Scientist: The target is the ribonuclease VapC from a Trueperaceae bacterium, and the site is a mostly helical surface with an adjoining loop and strand. Our binder is a nanobody.

Target sequence: MNAVVDTNVLIDYLQGRDEAARELERYRVVEVSAVSAAELWAGATTEKRENVVESLLATCVVVPVDDVVAREAGWLRRTRRVRLPDAIVWATARVRGYLLVTRDEGFPADAPEVRHPYRLEP

Starting nanobody: QVQLQESGGGLVQAGGSLRLSCAASGNRSILYTMGWYRQAPGKEREFVAAITKNGRAGYADSVKGRFTISRDNAKNTVYLQMNSLKPEDTAVYYCASIPGRYWGQGTQVTVSS

This is the structural model for those sequences.
């Protein structure tokens, strides 16, 4: 099976969380929206972190925001009241027919493609 | 703890091939994505290739099409097949767990022109 993985799960992975590593191993293809990739690069404030982001993304497929994704994202933002970055990531999953893997509980409950893979202990 | 041991480095002429191995020992249940990095004299360590436990592989642009990473989970070993070697590939090659918690000691690869 294949998935679009949201930024928060990728950050968990980069922080060495086994839960995230196990989740990513479920998928034959892991897609990452260009929006999520940009967020990871923005957080890579040291050379060590840049190398780690590069190595993680190398095992993924970074998906651009093209016209098809942009149209779907606009529709989702308008009709489901999600913030634009979330709408883009969600649209990427919907256009591809993939799961959206995220810890963010803010997605509508009636979105069957949204998977919440684990909870982090406080 | 996990120990990573590289082998297979050496001297090779440009255009030649080498195969590096990285054997893991210790508590291997915490090893998911494994990778290769390299460091040439006077340069910073750079990413070469990575492979997930389920076989998703990725490469730095400078080595795509020439290098192939693979792993044998039963042997807890990761391999780097390096073909069409260039003098610019001369470096110490390190095996690592990603995101960089465990590192090998490195193996020297020298490509002569």
């Amino acid at each position: 099976m294949n998935a679009v993985v949201d930024t928060n799960v990728l950050i968990d992975y980069l922080q060495g969380r086994d839960e995230a590593a196990r989740e990513l191993e479920r998928y034959r293809v892991v897609e990452v929206s260009a929006v999520s990739a940009a967020e990871l690069w923005a957080g890579a404030t040291t050379e060590k972190r840049e190398n780690v982001v590069e190595s993680l993304l190398a095992t993924c497929v970074v998906v651009p925001v093209d016209d098809v994704v942009a149209r779907e994202a606009g529709w989702l933002r308008r009709t489901r009241r999600v913030r634009l970055p979330d709408a883009i990531v969600w649209a990427t999953a919907r256009v591809r027919g993939y799961l959206l893997v995220t810890r963010d509980e803010g997605f509508p409950a009636d979105a069957p493609e949204v998977r919440h893979p684990y909870r982090l202990e406080p | 703890q996990v120990q990573l041991q590289e082998s297979g480095g050496g001297l090779v002429q440009a255009g030649g091939s080498l195969r590096l191995s990285c054997a893991a020992s210790g508590n291997r249940s915490i090893l998911y994505t494994m990778g290769w990095y390299r460091q040439a004299p006077g340069k910073e360590r750079e990413f070469v290739a990575a492979i997930t436990k389920n076989g998703r592989a990725g490469y730095a642009d400078s080595v795509k099409g020439r290098f192939t990473i693979s792993r044998d989970n039963a042997k807890n070993t990761v391999y780097l097949q390096m073909n069409s070697l260039k003098p610019e590939d001369t470096a110490v090659y390190y095996c690592a767990s990603i995101p960089g918690r465990y590192w090998g000691q490195g193996t020297q690869v020298t490509v002569s022109s």

How do they meet?

Colleague: All structures and outcomes here come from computation, with no affinity measured. Numbering runs sequentially along each chain, without an antibody scheme. In CDR1, Y32 lies against target A21, R22 and E25, and T33 hydrogen-bonds to target Y13. In CDR2, N54 and R56 bond to the target's backbone around Y27. CDR3 and framework residues cover the helix around target S55.

Scientist: What does G58M do in the opening round?

Colleague: It is predicted to destabilize the complex severely. This CDR2 glycine only grazes target A58 and T59, and with methionine no reliable pose emerges. There may be no room for a side chain. The starting design remains the parent, our best so far.

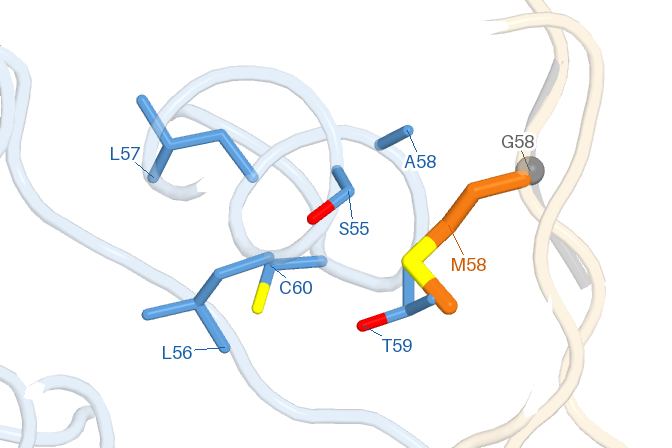
G58M laid onto the parent's pose near target S55 to C60, with the old residue gray, the new orange and the target blue. Only one of the repeated predictions is pictured each time, with dashes for its possible hydrogen bonds; the text follows the consensus of the predictions, so the two can differ.

Scientist: And A50N, also in CDR2?

Colleague: Computed binding goes down sharply. Alanine brushes target S55 and T59, whereas asparagine bonds to the S55 backbone. Binder I98 loses its packing on S55, although binder R101 gains a salt bridge to target D18. Burying a polar amide perhaps costs more than the new contacts repay.

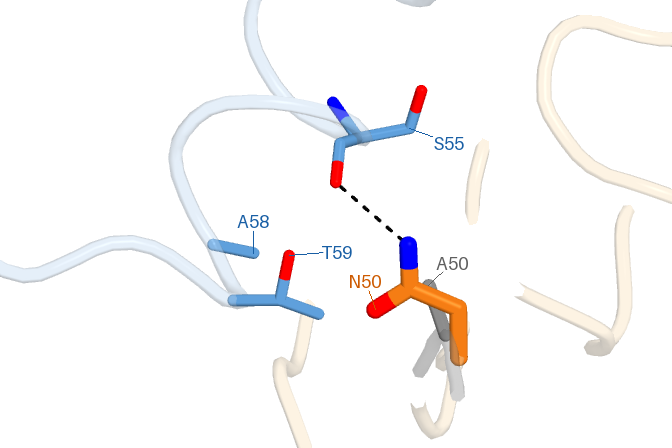
A50N beside target S55, A58 and T59.

Scientist: What about Y32K, K53E, R56M and A57K together?

Colleague: They come out far behind in the prediction, with no dependable pose. The set removes the Y32 ring and the hydrogen-bonding group of R56, and puts an acid near target E25. Any of these could hurt, but none is isolated.

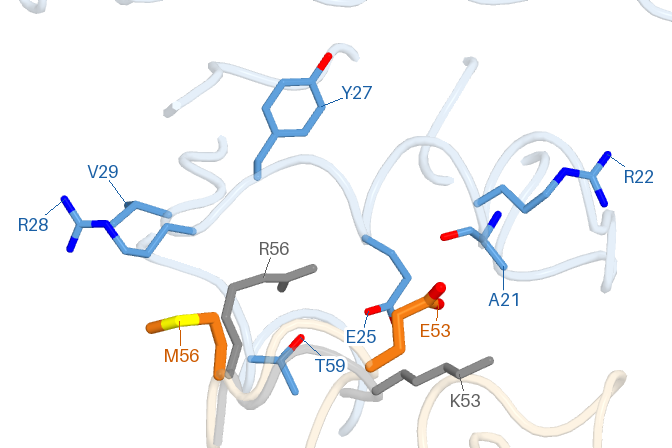
R56M and K53E on the parent's pose, near target E25, Y27, R28 and T59.

Scientist: How does T52N fare in CDR2?

Colleague: It is predicted to impair binding. Both residues rest on target T59, but neighbours shift: binder K53 gains a salt bridge to target E25, Y32 trades target A21 and R22 for Y13 and L24, and T33 loses its bond to target Y13. The disturbance to CDR1 may be the cost.

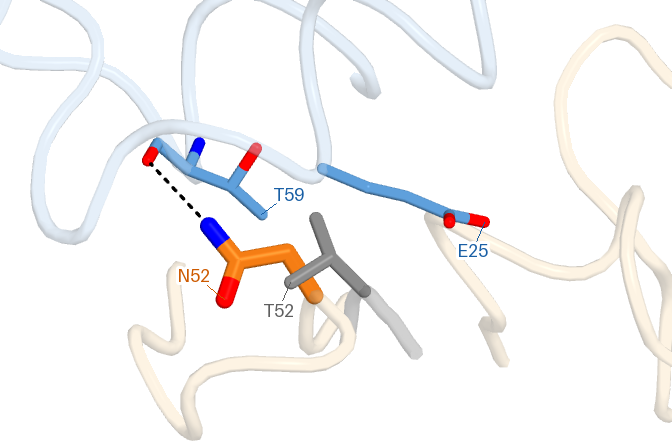
T52N with target E25 and T59.

Scientist: What happens with Y32D?

Colleague: Computed binding goes down. Of the ring's contacts with target A21, R22 and E25, aspartate keeps only A21. It also sits near target D18 and E25, which probably repel it.

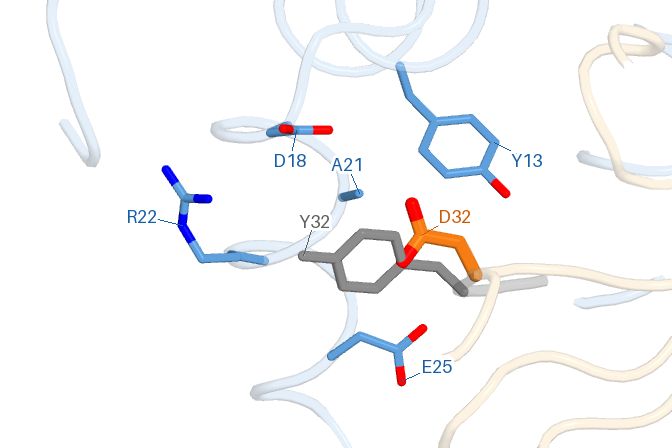
Y32D among target D18, A21, R22 and E25.

Scientist: And G58A?

Colleague: It is far inferior by the score. Adding just a methyl group beside target A58 and T59 leaves no trustworthy pose, suggesting a very tight fit or a backbone shape that needs glycine.

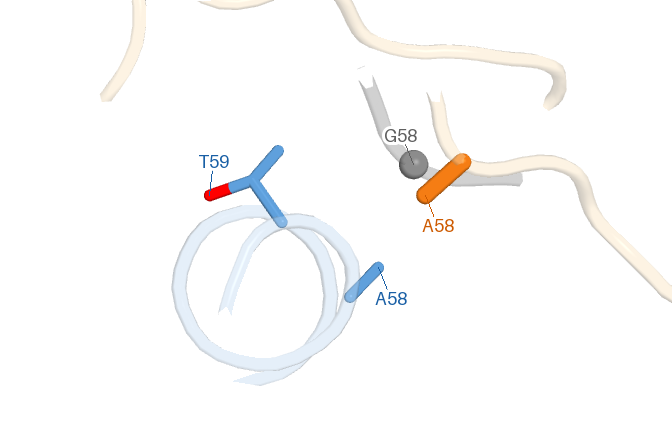
Binder G58A opposite target A58 and T59.

Scientist: What does Y32W do?

Colleague: It is predicted to improve binding, and this design becomes the parent. Tryptophan keeps the packing on target A21, R22 and E25 and adds a hydrogen bond to D18. A broad ring with an NH donor seems suited to a helical surface edged with acids.

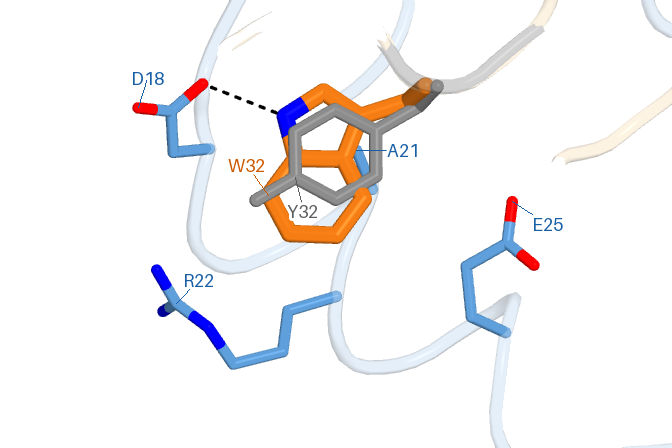
Y32W with target D18, A21, R22 and E25.

Scientist: How about G58L on that parent?

Colleague: Computed binding drops steeply. Leucine yields no credible pose where glycine skims target A58 and T59, consistent with methionine and alanine.

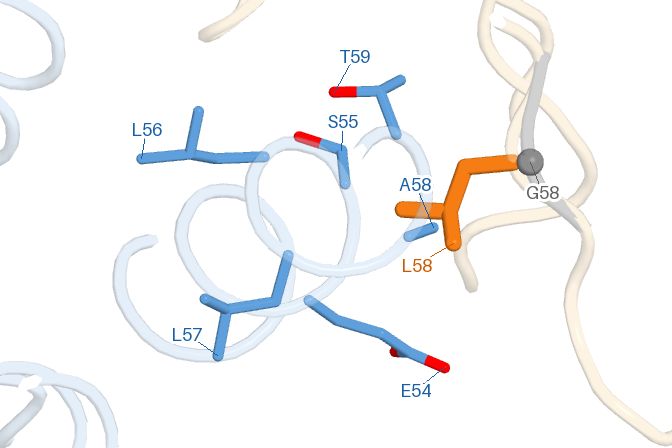
G58L on the parent's pose, beside target E54 to T59.

Scientist: This round combines R28E, W32Y and T33V in CDR1 with P99V in CDR3. What is the result?

Colleague: The combination is predicted to impair binding greatly. Tyrosine gives up the bond to target D18, V99 moves from target L14 to Y13, and V33 packs against Y13 and bonds to it through backbone. Binder position 28 has no steady contact either way. Undoing the tryptophan probably contributes, but the shares cannot be separated.

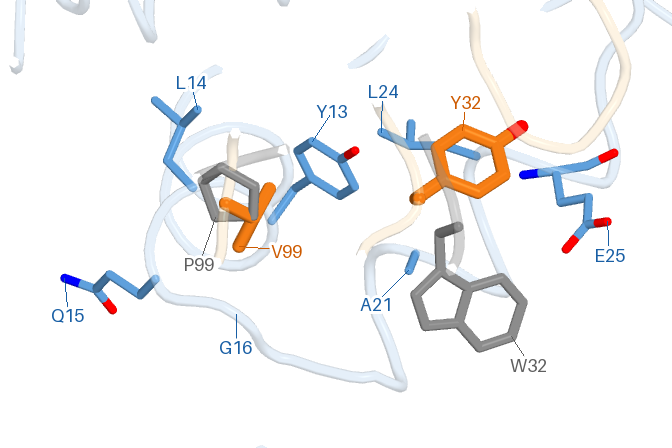
W32Y and P99V near target Y13, L14, A21, L24 and E25.

Scientist: And T52R?

Colleague: It falls far behind in the prediction. Arginine retains the contact with target T59 and adds bonds to the backbone of target L24 and Y27, while binder I98 loses contact with target Y13. Binder R56 already uses those backbone sites, so a second arginine may crowd it.

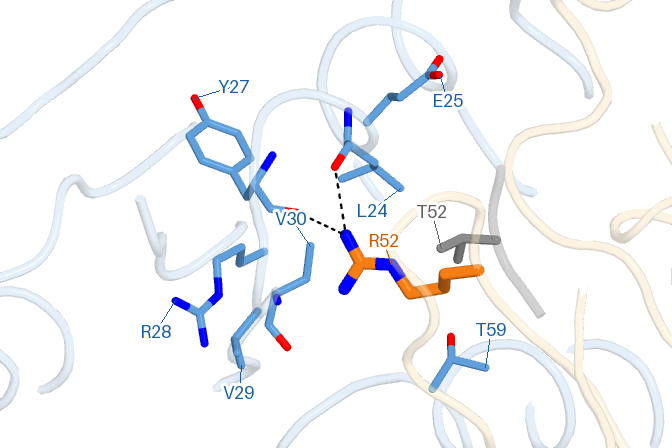
T52R with target L24, Y27 and T59.

Scientist: What follows from N54E?

Colleague: It is predicted to destabilize the complex markedly. Asparagine bonds to the backbone of target E25 and Y27, while glutamate hardly reaches either. Its side chain has no donor for backbone carbonyls, and target E25 may repel it.

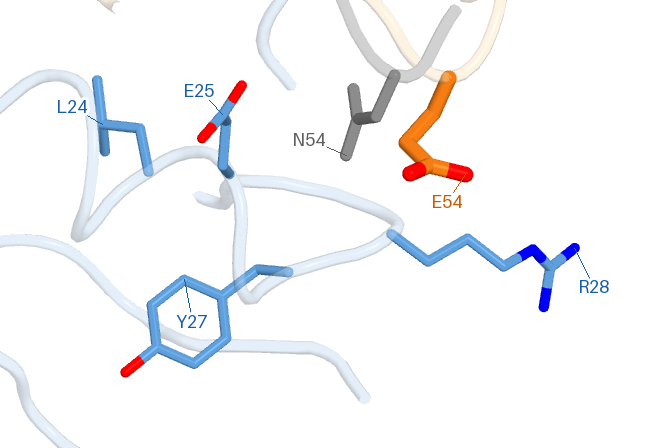
N54E near target E25, Y27 and R28.

Scientist: What about A50L, N54R, A57S and Y59H, all in CDR2?

Colleague: That set is much inferior by the score and cannot be placed reliably. It replaces the bonding amide of N54 and three residues that lightly touch target S55, A58 or T59. Which mutation matters most is unresolved.

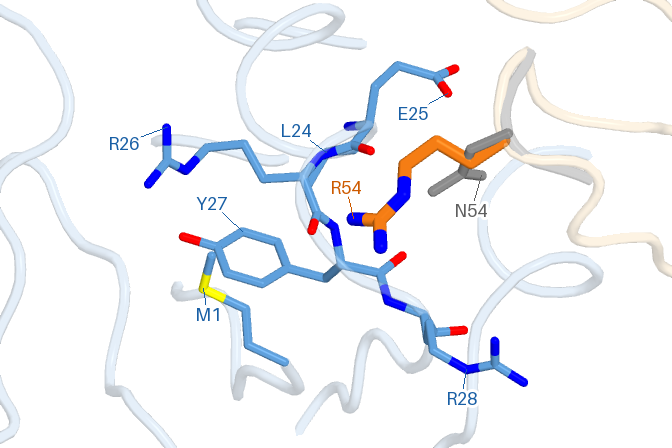
N54R on the parent's pose, near target L24 to R28.

Scientist: And G58P?

Colleague: Computed binding goes down heavily, again without a convincing pose. Proline adds bulk beside target A58 and T59 and restricts the backbone, so both explanations for glycine still fit.

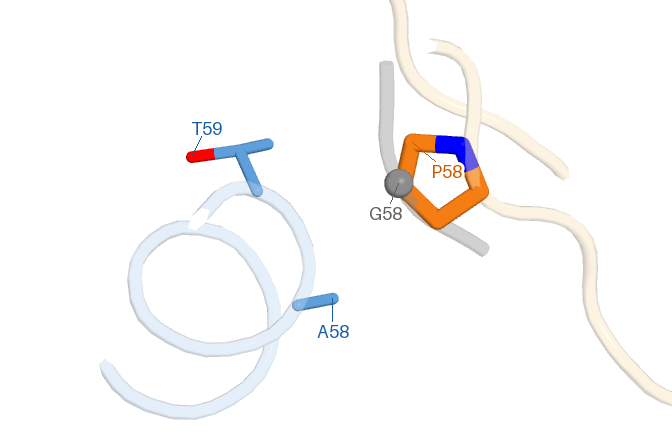
Binder G58P facing target A58 and T59.

Scientist: How does R56W compare?

Colleague: It comes out behind in the prediction. Arginine bonds to the backbone of target L24, Y27 and T59 and lies against R28 and V30. Tryptophan instead leans on target V29, T59 and V61, which apparently cannot make up for those bonds.

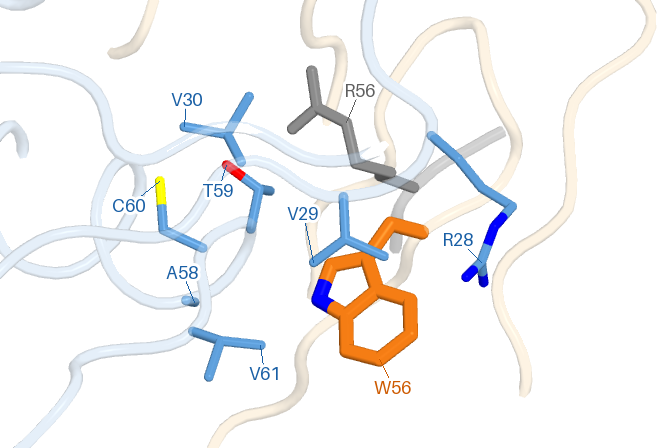
R56W among target R28, V29, V30, T59 and V61.

Scientist: What do T33L, A57T, G100D and R101L do together?

Colleague: They are predicted to stabilize the complex, and all join W32 in the new parent. L33 exchanges a hydrogen bond to target Y13 for packing on Y13, S55 and L56. In CDR3, L101 settles on target K48 and V52, where arginine has no steady contact. T57 and D100 only graze the target, and framework R45 loses its backbone bond to target N51. Added nonpolar packing is a plausible cause, though no single mutation can take the credit.

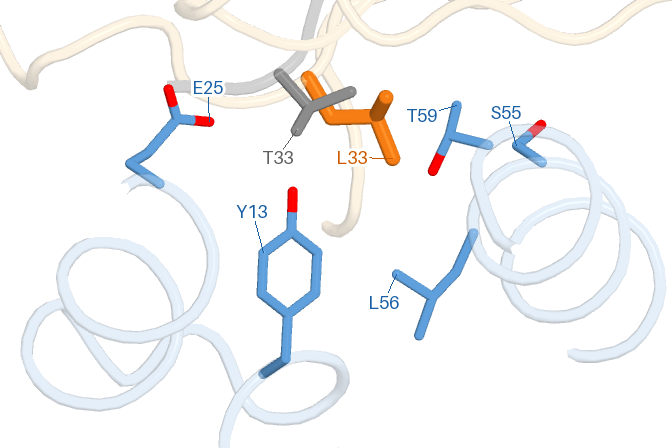
T33L with target Y13, S55 and L56.

Scientist: And L33I, R56Q, G58E and L101I?

Colleague: They are predicted to impair binding severely, leaving no reliable pose. Both leucines change shape, the arginine bonding to target L24 and Y27 is lost, and glycine gains a side chain. Earlier rounds make G58E a suspect, without isolating it.

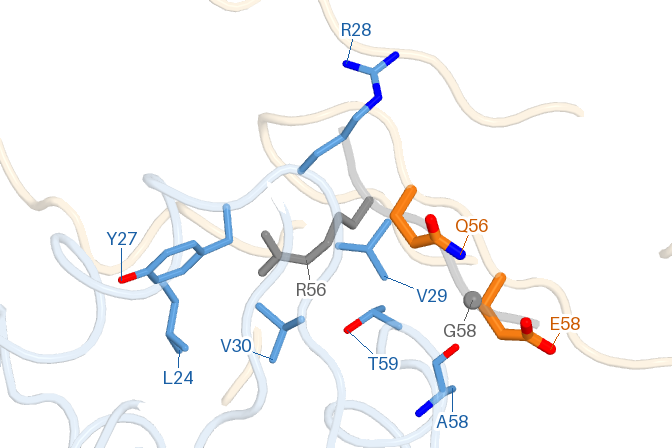
R56Q and G58E near target L24, Y27, A58 and T59.

Scientist: Which design is best overall?

Colleague: The one carrying Y32W, T33L, A57T, G100D and R101L. It comes out far ahead of the start in the prediction, with a confidently modelled interface.

Its sequence: QVQLQESGGGLVQAGGSLRLSCAASGNRSILWLMGWYRQAPGKEREFVAAITKNGRTGYADSVKGRFTISRDNAKNTVYLQMNSLKPEDTAVYYCASIPDLYWGQGTQVTVSS

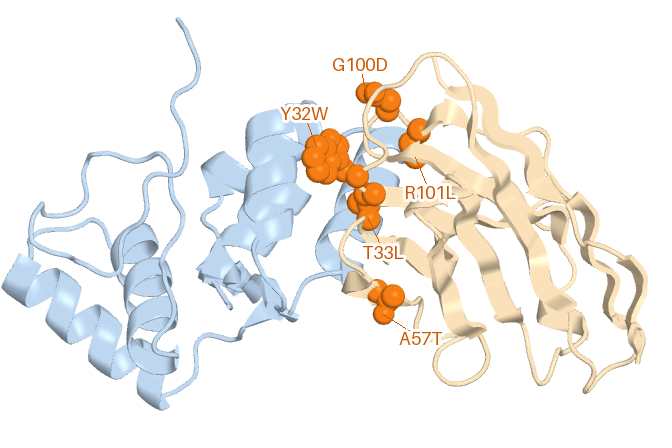
The whole final complex, with the target pale blue, the binder pale orange and side chains that differ from the start as orange spheres.

Scientist: So what does this target want from a binder?

Colleague: The predictions favor a large aromatic donor at binder position 32, with tryptophan covering target A21, R22 and E25 and bonding to D18. In CDR2 they favor N54 and R56, whose side chains bond to the target's backbone around Y27. Leucines at 33 and 101 are favored as part of a set, covering target Y13, L56, K48 and V52. Binder Y37, F47 and I98 also line the helix around target S55, though no mutation tests them.

The predictions also favor keeping binder A50 and T52 small and, above all, keeping G58. They disfavor acids at binder 32 or 54, near target E25, and larger residues at 50 or 52, even when these add hydrogen bonds.